Editing a minibinder against a bacterial OsmC family peroxiredoxin

Target sequence: MRDRSTTFRWHLRAVTRDARKTTVFARTHQFDAGAPLQFDIEDARISALEYALGGLVADIVGGLQALAKRRRVLVEQVEARIEAELDNALTHLGVVGEQGAPHLENVRVHVYAKSLEEEARVREIWEEMLRRSPLVSTLRRSVNLELRLNVTF

Starting minibinder: SLSANLTPEERQIERLLRRAARSVVEHAANPKYPKEVLESIANVRDAFGEKNFRLFLLLLVEAYPEWRRRQ

Folding the sequences together gives this model.
Amino acid sequence: MRDRSTTFRWHLRAVTRDARKTTVFARTHQFDAGAPLQFDIEDARISALEYALGGLVADIVGGLQALAKRRRVLVEQVEARIEAELDNALTHLGVVGEQGAPHLENVRVHVYAKSLEEEARVREIWEEMLRRSPLVSTLRRSVNLELRLNVTF
Amino acid sequence: SLSANLTPEERQIERLLRRAARSVVEHAANPKYPKEVLESIANVRDAFGEKNFRLFLLLLVEAYPEWRRRQ
Repeated sequence: MRDRSTTFRWHLRAVTRDARKTTVFARTHQFDAGAPLQFDIEDARISALEYALGGLVADIVGGLQALAKRRRVLVEQVEARIEAELDNALTHLGVVGEQGAPHLENVRVHVYAKSLEEEARVREIWEEMLRRSPLVSTLRRSVNLELRLNVTF
Repeated sequence: SLSANLTPEERQIERLLRRAARSVVEHAANPKYPKEVLESIANVRDAFGEKNFRLFLLLLVEAYPEWRRRQ
């Protein structure tokens, strides 16, 4: 039996009555997801993949800002862009003749931090944030994760 | 067409739809009418939406003579 003295458990619940809509509950909050993958830019709902990518971006952007504050380094604004490539998307759809597992292969996050602080100080915080991020630590095990920081003035 | 400007997103959608169309045509050529071919078409419609599905139908028409020439 393993010792889990530093392990913490989160509980979420999800319910669907319609494959096009899943409601996810986190504590007293909820959100609705559309299909796992959606290729129609005009679709009304955020897909499950898009929520997962949003979670990664929120971890990085929020993590940088929180650590900067703790280190008393002023960062006025942090924003980011994310791209992700999923292989074998047609296999997910069950298109006849398609093979291979649908998986994320490359994920790129470009972060823009606006700060009057010396860039080296902001980059030190960035590197520490990446080492301490739970989602970065997790995803590095399975995808090519490219993370860039631009410090602007 | 040489004068057409497709965004990178539009090009990748077209690539996926063309690949799907070729696979559907390849498997639909069997005299028996497999459920998987019909489900593939329906799943493409649902996942890509109406505008992209109309393109998919045109790509099916394009894929059939291509397939025939390879037989």

The site lies mostly on target loops, including Gln38 to Glu42 and Gly94 to Glu98, with Leu90 and Leu93 on a helix. The binder meets it with its first two helices. All structures and binding effects described here are computed predictions, not measurements. Every edited residue belongs to the binder, and the starting design is the first lead.

The first design is E9D/V37L. Glu9 has no steady target contact, and Val37 grazes target Val96. Predicted affinity is essentially unchanged, and the lead stays. Asp9 and Leu37 are just as peripheral as the residues they replace.

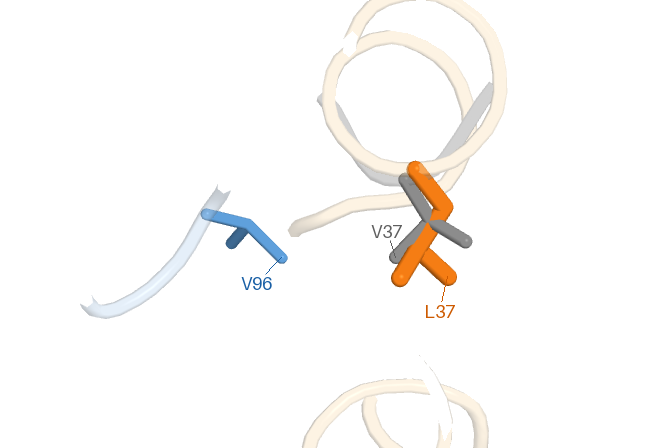
V37L beside target Val96, with the old side chain gray, the new one orange and the target blue. In every panel, a dashed line is a polar contact in that particular model; only those that persist from model to model count as bonds in the text.

In S23N/F48V, Ser23 on helix 1 starts out hydrogen-bonded to the backbone of target Val96, and Phe48 on helix 2 rests against target Phe39 and Leu93. The modelled interaction gets stronger, making this the current lead. Asn23 keeps the backbone bond and adds one to target Glu98, while Val48 retains only Phe39. Binder Ile13 also reaches Phe39, and binder Asn43 bonds to target Gly94. The longer amide at 23 may help, though the edits are not separated.

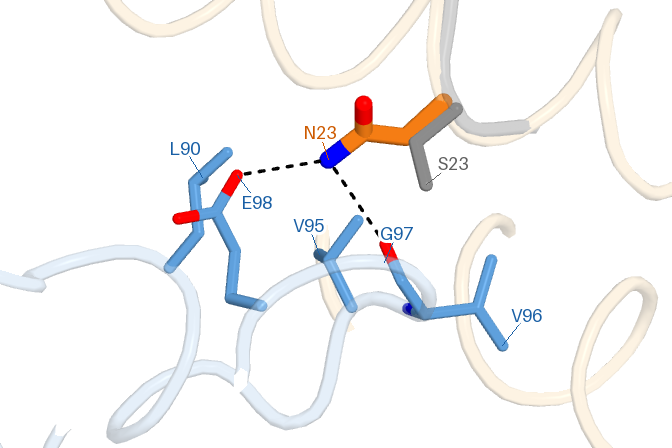
S23N with target Val95, Val96 and Glu98.

H27D/N43F replaces a histidine lying against target Val96 and an asparagine bonded to the backbone of target Leu93 and Gly94. The design is far less likely to bind, by the model, and is dropped. No reliable pose emerges. Phenylalanine cannot make those side-chain hydrogen bonds, and aspartate is a poor partner for valine, so either could be responsible.

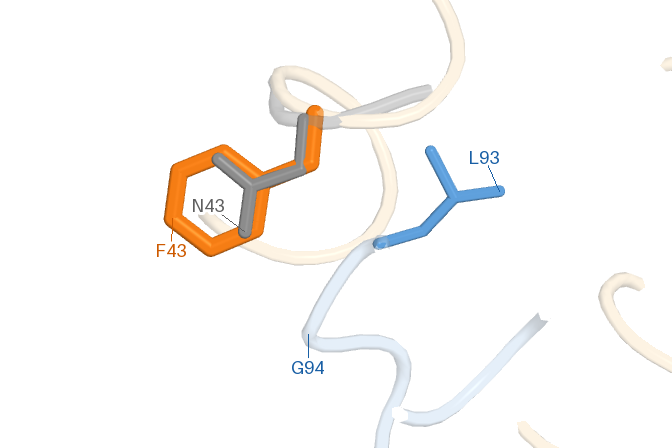
N43F with target Leu93 and Gly94.

Next, N23R/S40T alters two residues that bond to the target Val96 backbone. Asn23 also bonds to target Glu98, and Ser40 touches target Val95. The pair is predicted to be tolerated, without displacing the lead. Arg23 gives up its backbone bond for Val95 packing and a salt bridge to Glu98, perhaps an even trade. Thr40 behaves like serine.

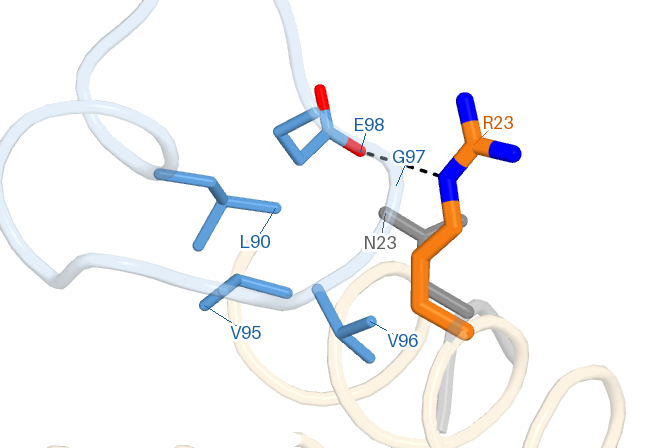
N23R with target Val95, Val96 and Glu98.

N23E/N43D puts acids in place of the amides that bond to target Val96 and Glu98, and to Leu93 and Gly94. Predicted affinity decreases, so the lead holds. Glu23 sits near the like-charged Glu98, and Asp43 only brushes its former partners. Charge repulsion and the loss of hydrogen-bond donors are plausible causes.

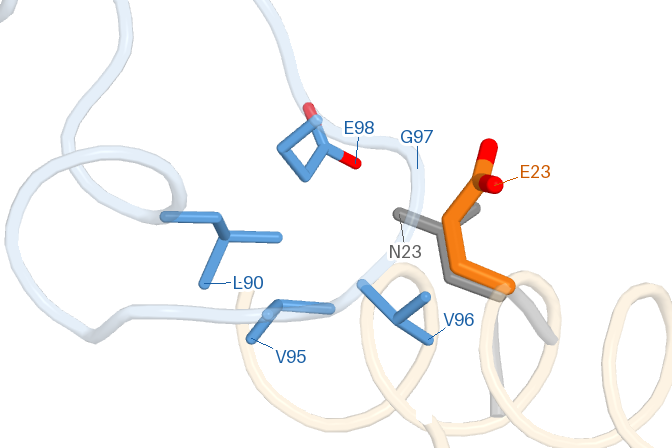
N23E with target Val95, Val96 and Glu98.

S3E/N23S/A29P/P34T changes three residues with no steady target contact, along with Asn23, the partner of target Val96 and Glu98. The model sees little difference, and the lead is kept. Ser23 makes only glancing contact, while binder Glu10 finds target Ile41. The bonds from Asn23 therefore seem dispensable in this setting.

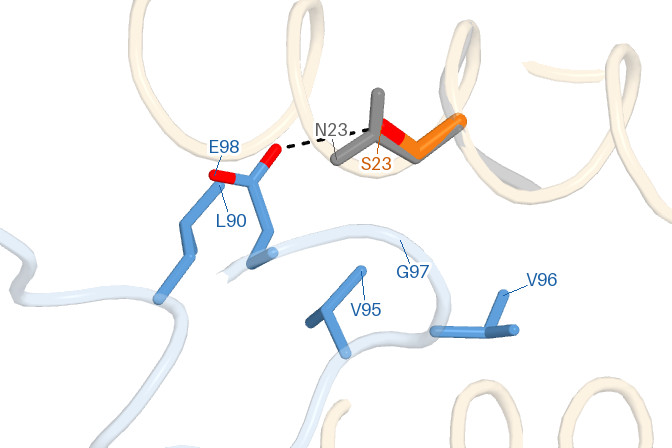
N23S with target Val95, Val96 and Glu98.

In the lead, Ile13 touches target Phe39, Leu16 touches Phe39 and Leu90, Glu36 lies against Val96, and Val44 grazes Val95. With I13F/L16V/E36D/V44M, the modelled interaction gets much weaker and the design is discarded. It has no dependable pose. Enlarging one hydrophobic residue while shrinking its neighbor may spoil the fit around Phe39, but no single edit can be blamed.

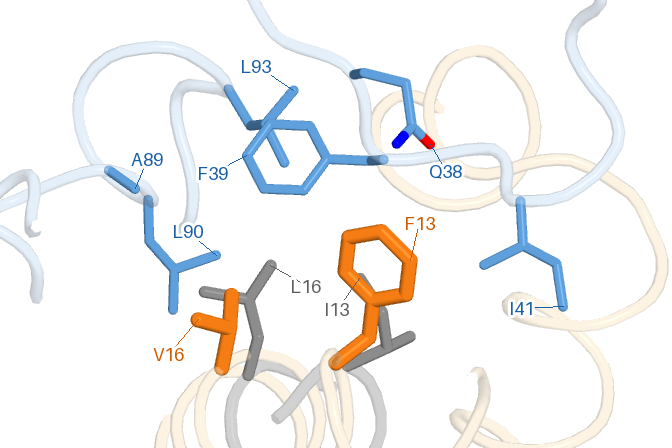
L16V and I13F with target Phe39, Ile41 and Leu90.

I13L/L16T/A20V/A47G again changes the residues over target Phe39 and Leu90. Binder Ala20 also meets Leu90, and Ala47 lightly touches target Phe39, Asp40 and Leu93. The set is predicted to be severely damaging and is not kept. The model cannot place it confidently. Threonine, valine and glycine all favor helices less than the residues they replace, which could unsettle this face.

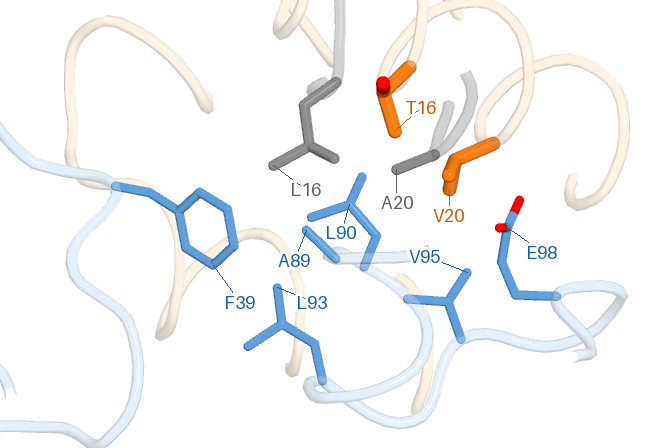
A20V and L16T with target Phe39, Leu90 and Leu93.

L16F/A20K/S40A/V48R involves Leu16, Ala20 and Val48, which together cover target Phe39 and Leu90, and Ser40, which bonds to target Val96. Predicted affinity falls sharply, leaving the lead in place. Again the pose is uncertain. Long charged side chains probably suit this hydrophobic patch poorly, and Ala40 lacks a hydroxyl for the backbone bond.

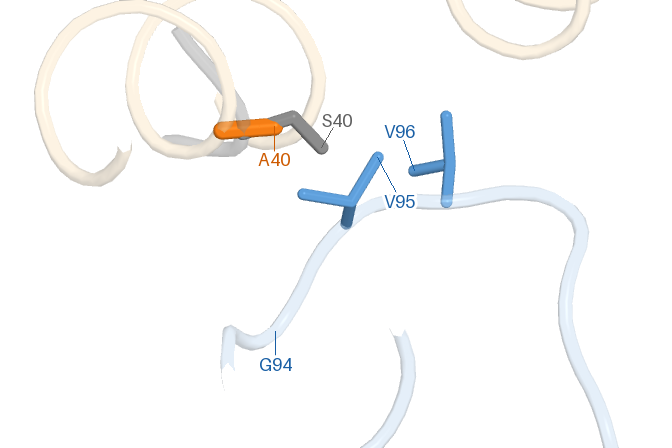
S40A, laid onto the earlier design's pose, with target Gly94, Val95 and Val96.

S40T/N52G edits the serine at target Val95 and Val96, plus a helix 3 asparagine bonded to the target Phe39 backbone. This design is far more likely to bind, by the model, and becomes the current lead. Thr40 bonds to the backbone of both Gly94 and Val96 and still touches Val95. Gly52 makes no steady contact, but binder Ala47 gains a backbone-to-backbone bond with target Asp40 and packs against Leu93. Removing the Asn52 side chain may let the binder settle differently. S40T brought no net gain alongside N23R, so it cannot take sole credit.

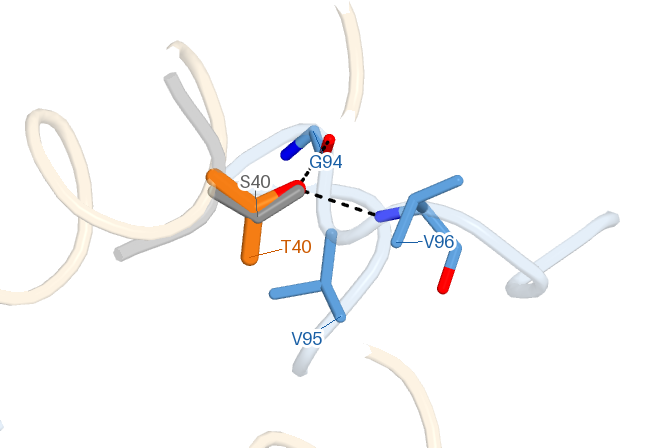
S40T with target Gly94, Val95 and Val96.

For E10Y/V44M, the outgoing Glu10 touches target Ile41 and Val44 skims target Val95. The modelled interaction weakens, and neither edit is kept. Tyr10 and Met44 have the same partners as before. The bond between binder Ala47 and target Asp40 disappears, which may outweigh the packing gained elsewhere.

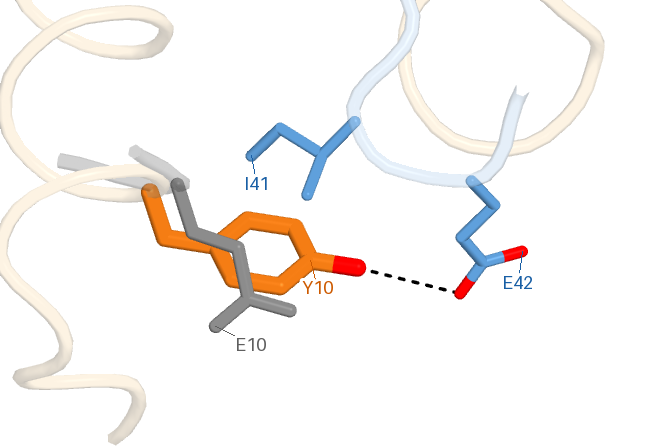
E10Y with target Ile41 and Glu42.

N43D/D46Q changes Asn43, bonded to the target Leu93 backbone, and Asp46, which has a backbone hydrogen bond with target Arg20. The pair is predicted to be damaging, so the lead stands. Both bonds vanish, as does the one from binder Thr40 to target Gly94. As with the earlier Asp43, a carboxylate probably cannot replace the amide as a donor.

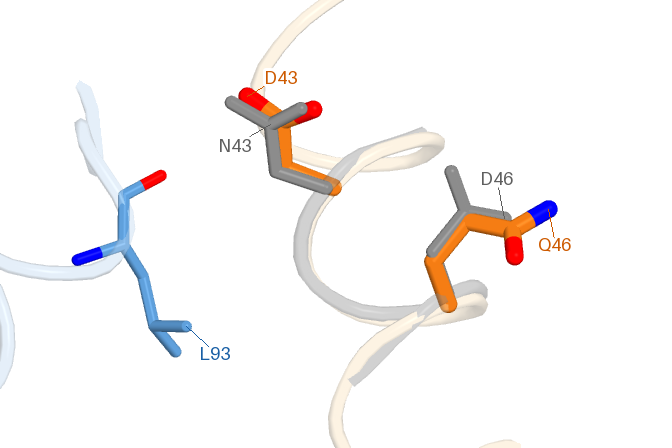
N43D and D46Q, with target Leu93.

L6R/E10Y/P34R/E36Q combines two positions lacking steady contact with Glu10, on target Ile41, and Glu36, on target Val96. Predicted affinity increases, and all four edits pass into the current lead. Tyr10 and Gln36 keep those partners, and neither arginine engages the target. Binder Lys51 gains a salt bridge with target Glu42, and Asn43 packs against target Leu93. A more positive binder may suit this site's acidic residues. Tyr10 also appeared in a design with lower predicted affinity, so its own contribution is unclear.

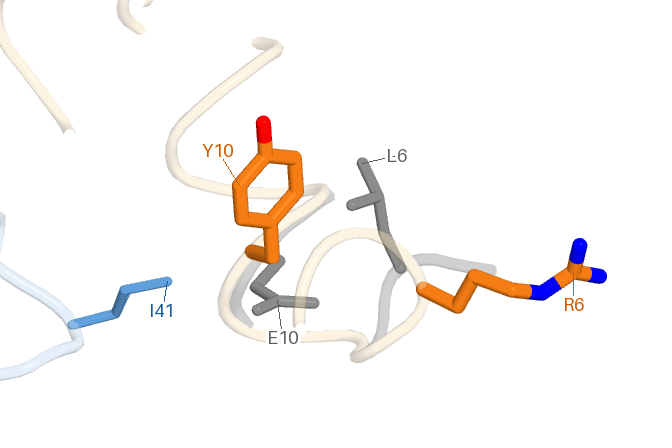
E10Y and L6R, with target Ile41.

I13K/D46L replaces the isoleucine spanning target Phe39 and Ile41 and the aspartate at target Arg20. The design is less likely to bind, by the model, and is set aside. Leu46 preserves the backbone bond, but Lys13 keeps only Ile41. Binder Val48 also loses Phe39, and Ala20 loses target Leu90, suggesting a loosened hydrophobic patch.

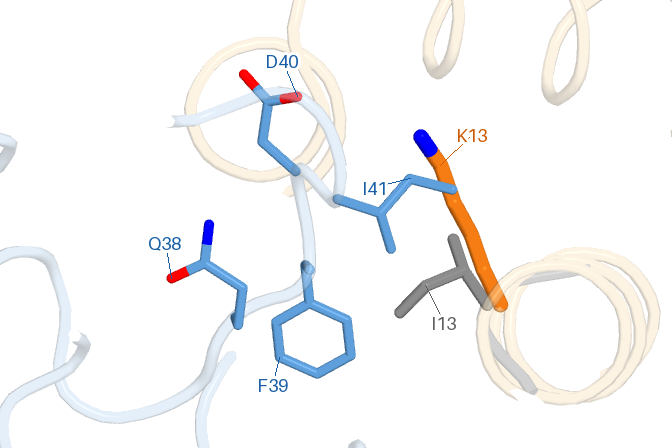
I13K with target Phe39 and Ile41.

In N23R/T40L, the outgoing Asn23 bonds to target Val96 and Glu98, and Thr40 to the backbone of target Gly94 and Val96. The modelled interaction becomes far weaker, and the lead is retained. Arg23 forms its salt bridge with Glu98 and both new residues touch Val95, but neither bonds to the backbone. Since Arg23 was tolerated alongside Thr40, losing that hydroxyl is the likelier cause.

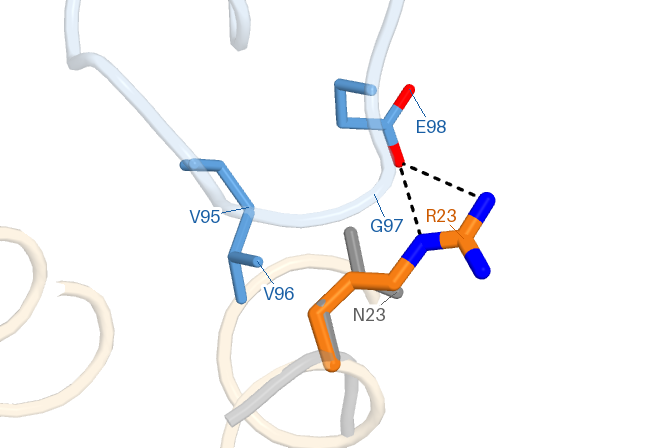
N23R with target Val95, Val96 and Glu98.

Y10E/V48F restores two starting residues where Tyr10 meets target Ile41 and Val48 meets target Phe39. Predicted affinity goes down, and the reversions are rejected. Glu10 still touches Ile41, and Phe48 adds target Leu93, but binder Ala20 and Asn43 lose their packing. The larger ring may hold the helices away from the target.

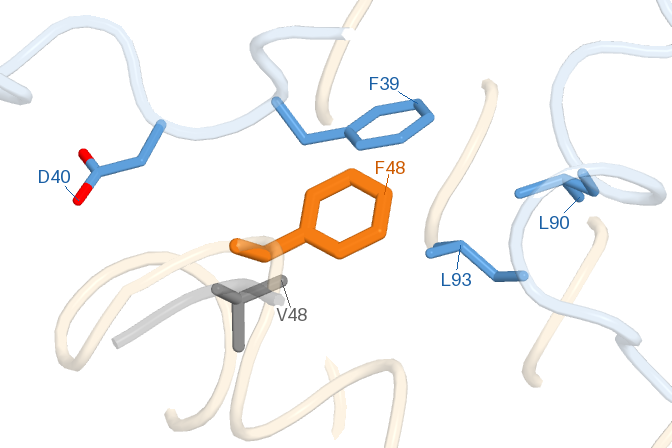
V48F with target Phe39 and Leu93.

E9Y/H27E changes Glu9, which grazes target Ile41, and His27, which lies against target Val96. This is predicted to be strongly damaging and is not adopted. Tyr9 gains bonds to the target backbone from Phe39 to Ile41, and Glu27 still touches Val96, though binder Tyr33 no longer does. These contacts do not readily explain so large a drop. Both designs with an acid at 27 fare badly, which casts suspicion on that charge.

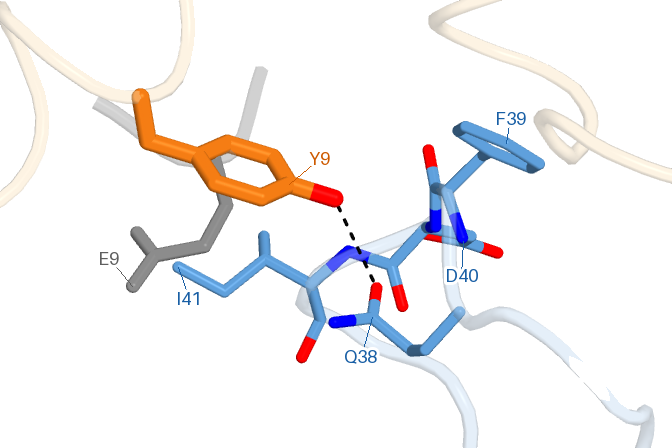
E9Y with target Phe39, Asp40 and Ile41.

The best design overall is the lead carrying L6R/E10Y/S23N/P34R/E36Q/S40T/F48V/N52G. It has a confidently modelled interface and much higher predicted affinity than the start.

Final sequence: SLSANRTPEYRQIERLLRRAARNVVEHAANPKYRKQVLETIANVRDAVGEKGFRLFLLLLVEAYPEWRRRQ

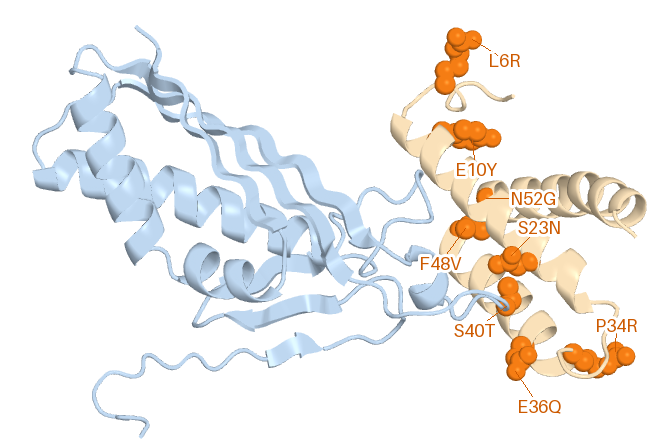
The final complex, with the target pale blue, the binder pale orange and side chains that differ from the start as orange spheres.

Against this target, the predictions favor a close hydrophobic fit over target Phe39, Ile41, Leu90 and Leu93, supplied by binder Ile13, Leu16, Ala20, Ala47 and Val48, with Tyr10 alongside. They also favor neutral hydrogen-bond donors facing the target backbone from Leu93 to Val96: a small hydroxyl side chain at binder position 40, threonine in the best design, and asparagine at 43. Position 23 is more permissive, accepting asparagine, serine or arginine in some combinations. His27 covers target Val96, Arg19 and Lys51 pair with target Glu98 and Glu42, and Gly52 accompanies Thr40 in the largest predicted gain.

The predictions disfavor designs with acids at binder positions 23, 27 or 43, charged or resized side chains in the hydrophobic patch, or no hydroxyl at 40. Because the edits always come in groups, these preferences remain inferences about each position.